The target is a CRM domain-containing protein from Leptotrichiaceae, and the sequence used here may be just one domain of it. The site combines a helix, the β-strands beside it and the start of the chain. Facing it is a helical minibinder of 94 residues.

The target sequence: MNSKERNFLRKRAHGLEPVVRVGKEGLTDMVIESIKSYIEKNELMKVKLLQNSLEDVNIELINEIETKAKCFFVGSVGKVMIFFKEKRDKNKLGEITKEFIEFKKKWREINE

The starting binder: SRLRQYIQILRSFRKAARDPRITKREILNAIDKYLDLLDQFGSGPLQRKVRAFLAETKRVIRAQKGDAWRRALKRFLAQGDALLREVERALARQ

Co-folded model of the target and the binder:
Amino acid sequence: MNSKERNFLRKRAHGLEPVVRVGKEGLTDMVIESIKSYIEKNELMKVKLLQNSLEDVNIELINEIETKAKCFFVGSVGKVMIFFKEKRDKNKLGEITKEFIEFKKKWREINE
Amino acid sequence: SRLRQYIQILRSFRKAARDPRITKREILNAIDKYLDLLDQFGSGPLQRKVRAFLAETKRVIRAQKGDAWRRALKRFLAQGDALLREVERALARQ
């Protein structure tokens, strides 16, 4: 996912509320499963580090979420991270996946 | 600390660059991710060095045709290791 694609999804995420919160216990199995389950259905989500977390947003945290929840980092603002997962089933595409696919097609046509 | 975040980014770059299965698109996407995070960590001489390194790596890799980008990535891996040692030394002085 390149910078233009991330910016498109970041704008689309504007106004979403964090649905998973990470506290002092960090990325427990329950937290990872919550992220994985939510993003599979809803495609785009915010994950918030609570103030009692011992870490700020960092690359190791992002990489762990991407790997374990099988999703892609879109961006962050303060303690809030944004993740995206394209729906793979063409018959069950969500609105965000449809918009992202159209954005990618338009971008390729301009730059090819 | 900010120095620890730069170290984490450079170590993540090293791990990605050493992965024999990584594709050109994947390494370019990883570099874009690192640049986005760096822009959130503020500014300073070491931040600017890390940012310049990642930006130049992206520029050169993207311009390569065929498989030439893999040889270029190996050269940048060596430069990244040197920069990582510089930031690690700076952290040790704190």

Every structure here is predicted, and every verdict on binding is computed from those structures rather than measured. Each design is built on the best one so far, the current lead, and compared with it.

We begin in the binder's first helix with Gln8→Gly. The glutamine rests against the target's Asn58 and Glu60. Is predicted binding weaker or stronger with this edit? Stronger, and the design becomes the current lead. Glycine only grazes the target's Ile59 and Glu60, while the binder's Gln5 and Leu37 now reach target Asn58. Removing the side chain probably lets neighbouring residues settle closer.

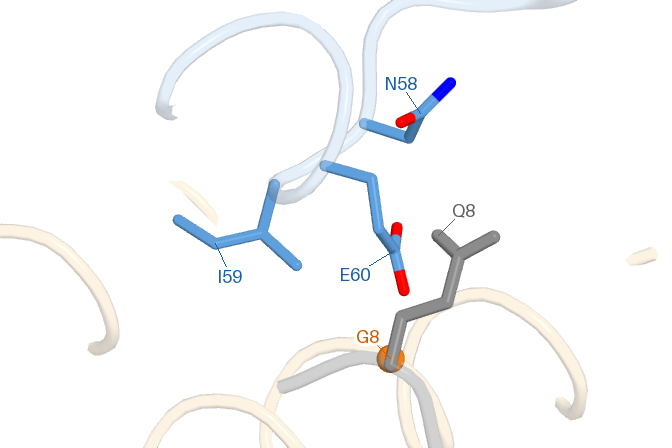
Gln8→Gly beside target Asn58, Ile59 and Glu60, with the old side chain in gray, the new one in orange and the target's residues in blue. Throughout, dashed lines are the polar contacts of just the one model drawn; the text follows the consensus of the predictions, so the two can differ.

In the second helix, the binder's Lys33 lies against target Ile59 and Phe73, hydrogen-bonds to Asn63 and forms a salt bridge with Glu66. Is modelled binding enhanced by Lys33→Arg? No, it is greatly diminished, and lysine stays. The variant cannot be placed on the target with any confidence, so there are no new contacts to read. Arginine keeps the charge, but its broad guanidinium group may not fit where lysine's slim chain and compact tip do.

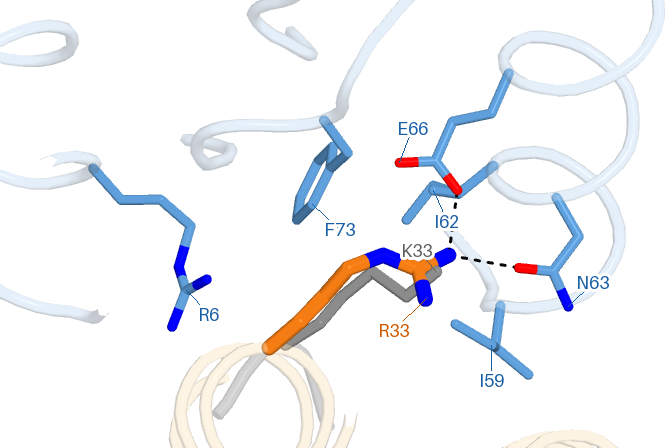
Lys33→Arg with target Arg6, Ile59, Ile62, Asn63, Glu66 and Phe73.

The binder's Asp36 forms a salt bridge with target Arg10. Does Asp36→Trp represent an improvement? No, predicted binding is neither better nor worse, and the edit is not kept. Tryptophan lies against target Arg10, Phe73 and Gly75, but the salt bridge goes. So do the contact of binder Leu37 with target Asn58 and the hydrogen bond from binder Gln40 to the backbone of target Ser76. The gains and losses seem to cancel.

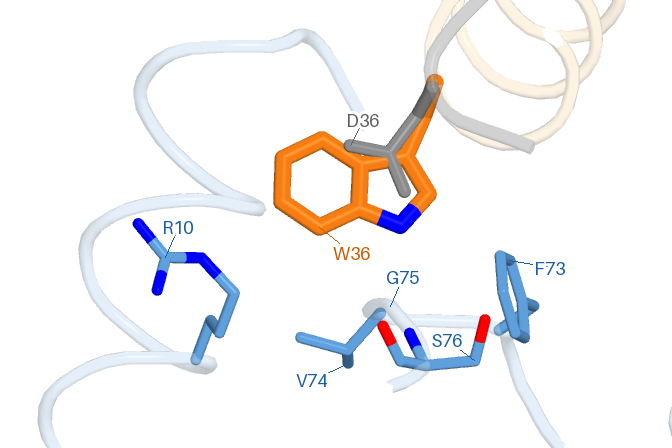
Asp36→Trp with target Arg10, Phe73, Val74, Gly75 and Ser76.

Back in the first helix, the binder's Ser12 touches target Ile59 and hydrogen-bonds to Asn63. Does Ser12→Val hurt or help? Neither, by the prediction, so serine stays. Valine keeps the Ile59 contact but cannot make the hydrogen bond. Elsewhere, binder Asp36 gains a salt bridge with target Arg6, and binder Gln40 loses its bond to the target's Ser76 backbone. A compact side chain appears to be tolerated here even without a polar group.

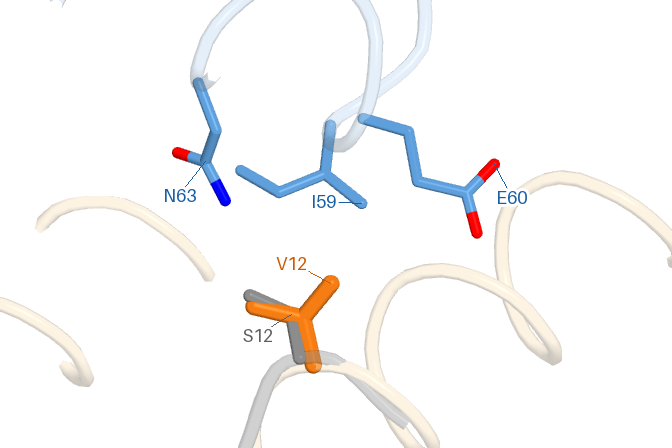
Ser12→Val with target Ile59, Glu60 and Asn63.

Now take Ser12→Gln, replacing the same serine with its contacts to target Ile59 and Asn63. Would you call it beneficial, detrimental or neutral? Detrimental to computed binding, and it is set aside. Glutamine makes both the Ile59 contact and the Asn63 hydrogen bond, so the contacts alone do not explain the drop. Perhaps a longer chain has to fold awkwardly into a gap that suits a short one.

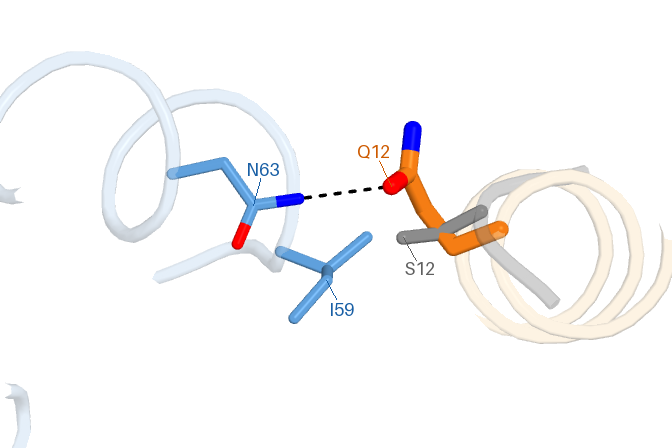
Ser12→Gln with target Ile59 and Asn63.

The binder's Tyr34 also leans on target Ile59. What happens to binding when the binder carries Tyr34→Leu? It is predicted to deteriorate, and tyrosine stays. Leucine still touches Ile59, but binder Ile9 no longer does. The hydrogen bonds from binder Ser12 to target Asn63 and from binder Asp32 to the backbone of target Ser3 are also lost. The aromatic ring may brace the binder's helices so that other residues meet their partners.

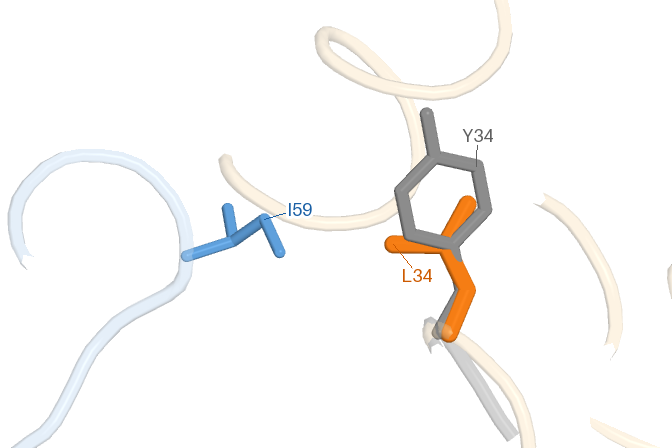
Tyr34→Leu with target Ile59.

Consider two edits together, Asn29→Asp and Gln40→Gly. In the current lead, Asn29 touches target Met1, while Gln40 lies against target Ser76 and hydrogen-bonds to its backbone. Is the binder with both weaker or stronger? Stronger in the prediction, and both are carried forward. Aspartate keeps the Met1 contact and adds a hydrogen bond to its backbone, whereas glycine merely brushes Ser76. The binder's Lys33 and Asp36 now meet target Arg6, and its Leu37 trades target Asn58 for Phe73. The second helix may be seating better, but we cannot credit either edit alone.

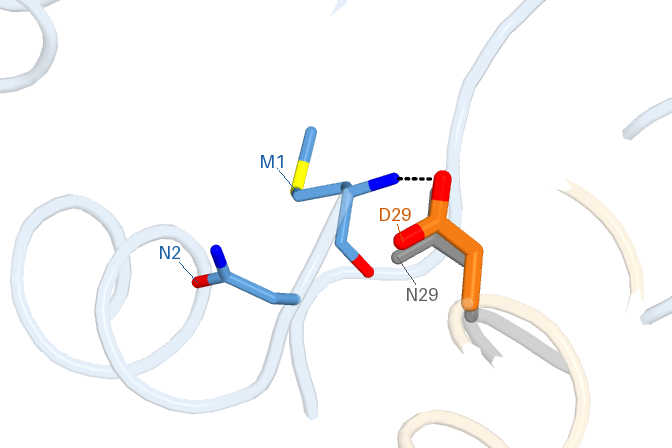
Asn29→Asp with target Met1 and Asn2.

The binder's Gly8 has only a light touch on target Ile59 and Glu60. Is binding enhanced by Gly8→His? No, it is predicted to be sharply diminished, and glycine is retained. Histidine sits against target Asn58 and Glu60 and even hydrogen-bonds to Glu60. Yet glycine has outdone both glutamine and histidine, which suggests that room for a close approach matters more here than added contacts.

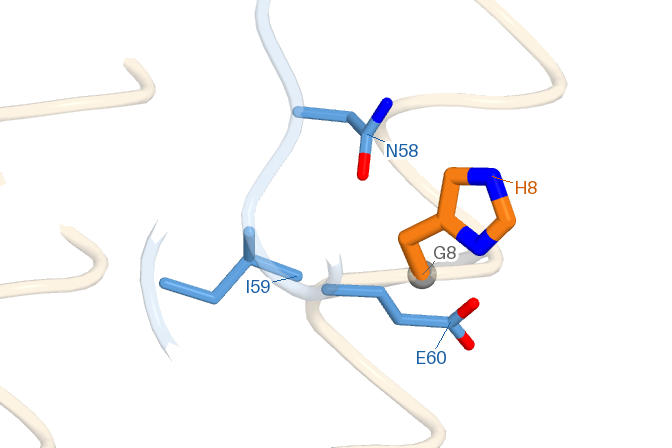
Gly8→His with target Asn58, Ile59 and Glu60.

The binder's Gln5 hydrogen-bonds to the backbone of target Val57, and its Asp29 both touches target Met1 and bonds to its backbone. Do Gln5→Leu and Asp29→Asn together make an improvement? No, the computed result is a regression, and neither is kept. Leucine scarcely reaches target Val57 and Asn58, and asparagine touches Met1 without the hydrogen bond. Losing these backbone anchors is a plausible cause, though we cannot divide the cost between the edits.

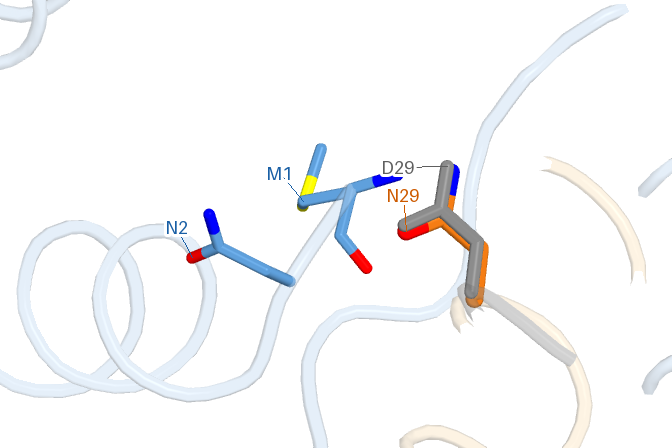
Asp29→Asn with target Met1 and Asn2.

Return to the binder's Ser12, still against target Ile59 and bonded to Asn63. Does Ser12→Asp hurt or help? It helps predicted binding, and this design becomes the current lead. Aspartate has the same contacts as serine, so they do not account for the gain. One possibility is that its carboxylate accepts a firmer hydrogen bond from the Asn63 amide, on a chain shorter than glutamine's.

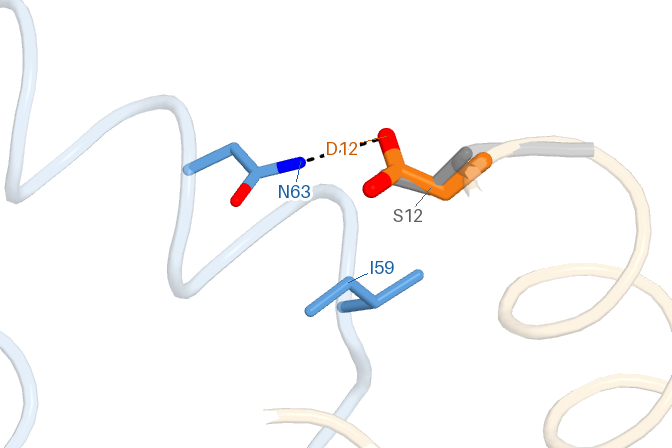
Ser12→Asp with target Ile59 and Asn63.

That aspartate now holds the contact with target Ile59 and the bond to Asn63. Is Asp12→Leu beneficial, detrimental or neutral? Strongly detrimental in the model, so aspartate stays. Leucine keeps Ile59 but loses the hydrogen bond, and other residues shift. Binder Gln5 moves from target Val57 to Asn58 and the Ile59 backbone, and binder Asp32 leaves target Ser3 for Arg6. Since valine could stand in for serine, the missing bond is probably only part of the cost, and leucine's extra bulk may push the binder out of position.

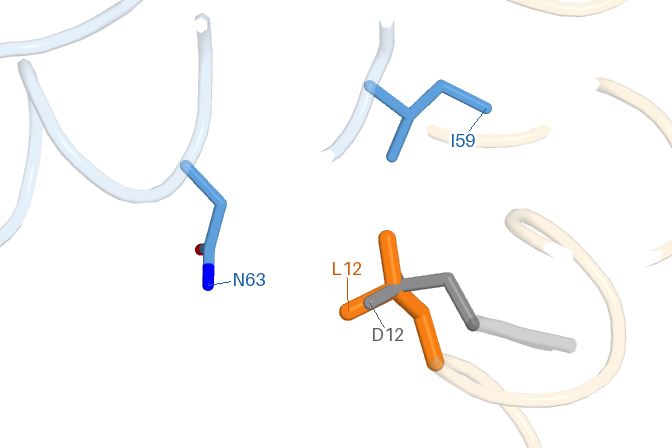
Asp12→Leu with target Ile59 and Asn63.

The binder's Tyr34 continues to rest on target Ile59. What happens with Tyr34→Ile? Binding is expected to deteriorate badly, and the edit is dropped. Isoleucine touches Ile59, binder Lys15 gains a salt bridge with target Glu60, and binder Leu37 reaches target Val57 and Asn58. However, the binder's Gln5, Ile9 and Asp12 lose their holds on target Val57, Ile59 and Asn63, respectively. As with leucine, a smaller aliphatic side chain seems unable to support the first helix as the ring does.

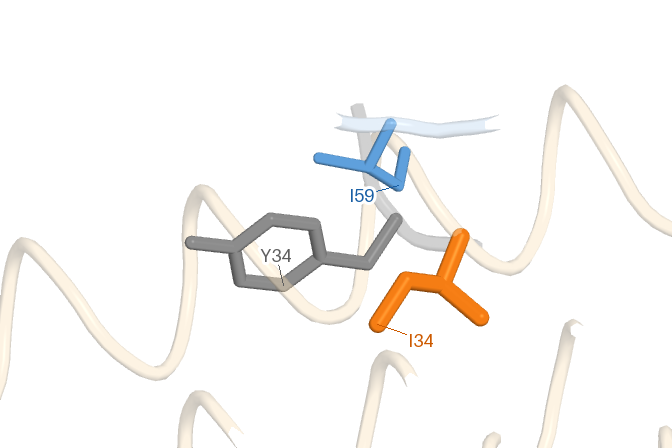
Tyr34→Ile with target Ile59.

The binder's Arg18, farther along the first helix, has no lasting contact with the target. Is the binder with Arg18→Lys weaker or stronger? Neither, as far as the prediction goes, and arginine remains. Lysine makes no steady contact either, and although binder Ile9 slips off target Ile59, little seems to follow from that. Exchanging positive side chains probably matters little away from the interface, in contrast to binder position 33.

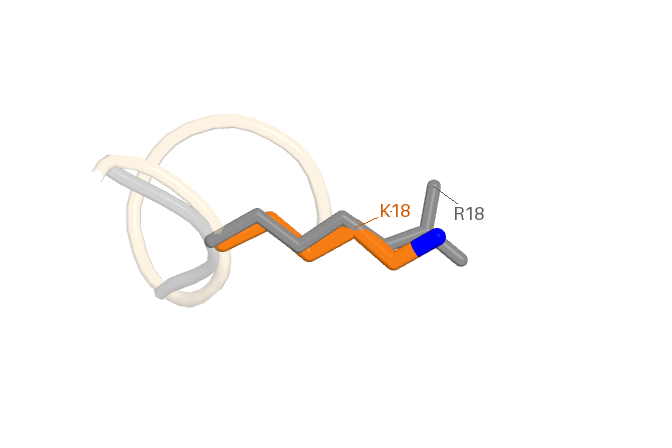
Arg18→Lys, with no target residue near enough to be drawn.

The binder's Asp36 still has its salt bridge with target Arg10. Is binding enhanced by Asp36→Ala? Yes, predicted binding is enhanced, and this becomes the current lead. Alanine lightly skims target Arg6 and the strand from Phe73 to Ser76, and binder Leu37 regains target Asn58. An exposed salt bridge is often worth little, and a small, helix-favouring residue may let the helix lie closer to the strand. Tryptophan also gave up the bridge, but its bulk would offer no such room.

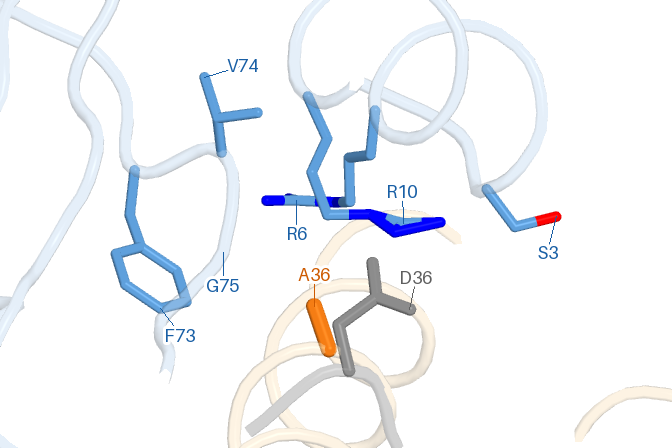
Asp36→Ala with target Ser3, Arg6, Arg10, Phe73, Val74 and Gly75.

Next door, the binder's Leu37 nestles against target Asn58, Ile59 and Ile62. Is Leu37→Pro an improvement? No, it is a large predicted regression, and leucine stays. Proline touches target Ile62 and Phe73 but leaves Asn58 and Ile59, while binder Ala36 gains Phe73 and binder Lys33 loses it. Proline lacks the backbone NH that a helix needs, so it probably distorts this stretch as well as covering less of the hydrophobic patch.

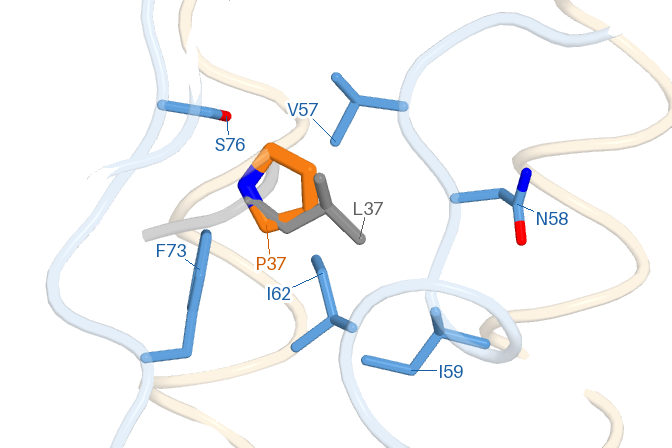
Leu37→Pro with target Val57, Asn58, Ile59, Ile62, Phe73 and Ser76.

The binder's Gly40 makes only glancing contact with target Ser76, Val77 and Gly78. Does Gly40→Tyr hurt or help? It hurts modelled binding, and glycine is kept. Tyrosine lies along target Gly75, Ser76 and Val77 and hydrogen-bonds to Arg10. Meanwhile, binder Gln5 gives up its bond to the backbone of target Val57 and touches Asn58 instead. The large ring may prop the binder away from its preferred seat.

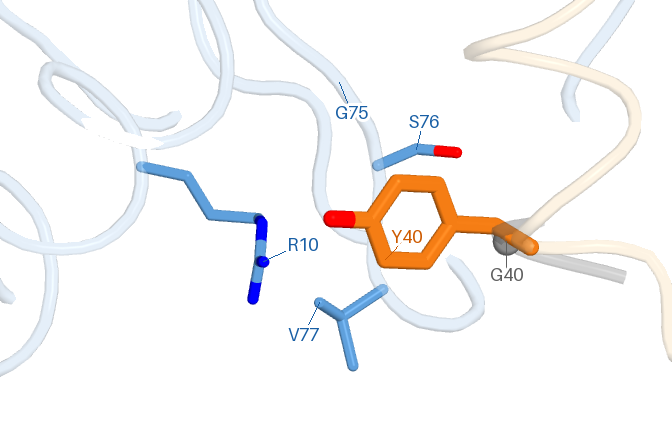
Gly40→Tyr with target Arg10, Gly75, Ser76 and Val77.

The best design overall therefore carries Gln8→Gly, Ser12→Asp, Asn29→Asp, Asp36→Ala and Gln40→Gly. Its predicted binding is far better than that of the starting binder, and its interface is modelled with confidence.

The final binder: SRLRQYIGILRDFRKAARDPRITKREILDAIDKYLALLDGFGSGPLQRKVRAFLAETKRVIRAQKGDAWRRALKRFLAQGDALLREVERALARQ

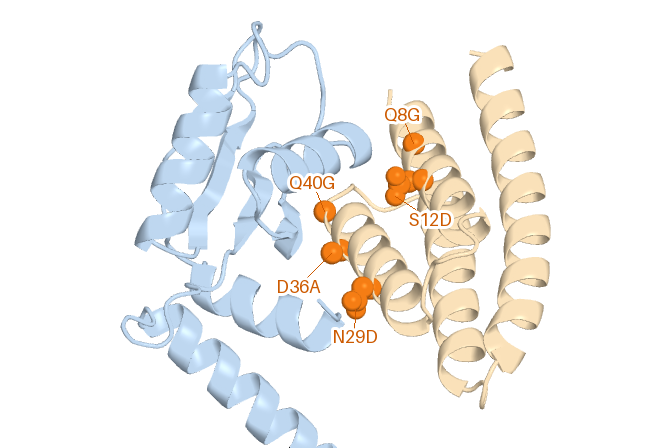
The whole final complex, with the target in pale blue, the binder in pale orange and the side chains that differ from the start as orange spheres.

So what does this target want from a binder? The predictions favor a core around target Ile59, Ile62 and Phe73, with an aromatic tyrosine at binder position 34, leucine at 37 and lysine at 33, which also reaches target Asn63 and Glu66. At binder position 12 they favor a short polar side chain bonded to target Asn63, with aspartate the best of those tried.

Around that core, the binder's Gln5, Asp29 and Asp32 bond to the backbones of target Val57, Met1 and Ser3, and its Lys58 bonds to target Ser3, though none of these is tested alone. Where the binder passes close to the target, the predictions favor very small residues: glycine at 8, alanine at 36 and glycine rather than tyrosine at 40.

They argue against bulk at binder positions 8 and 40, longer side chains at 12, arginine at 33, leucine or isoleucine at 34, and proline at 37. On this surface, a close fit appears to count for more than extra contacts.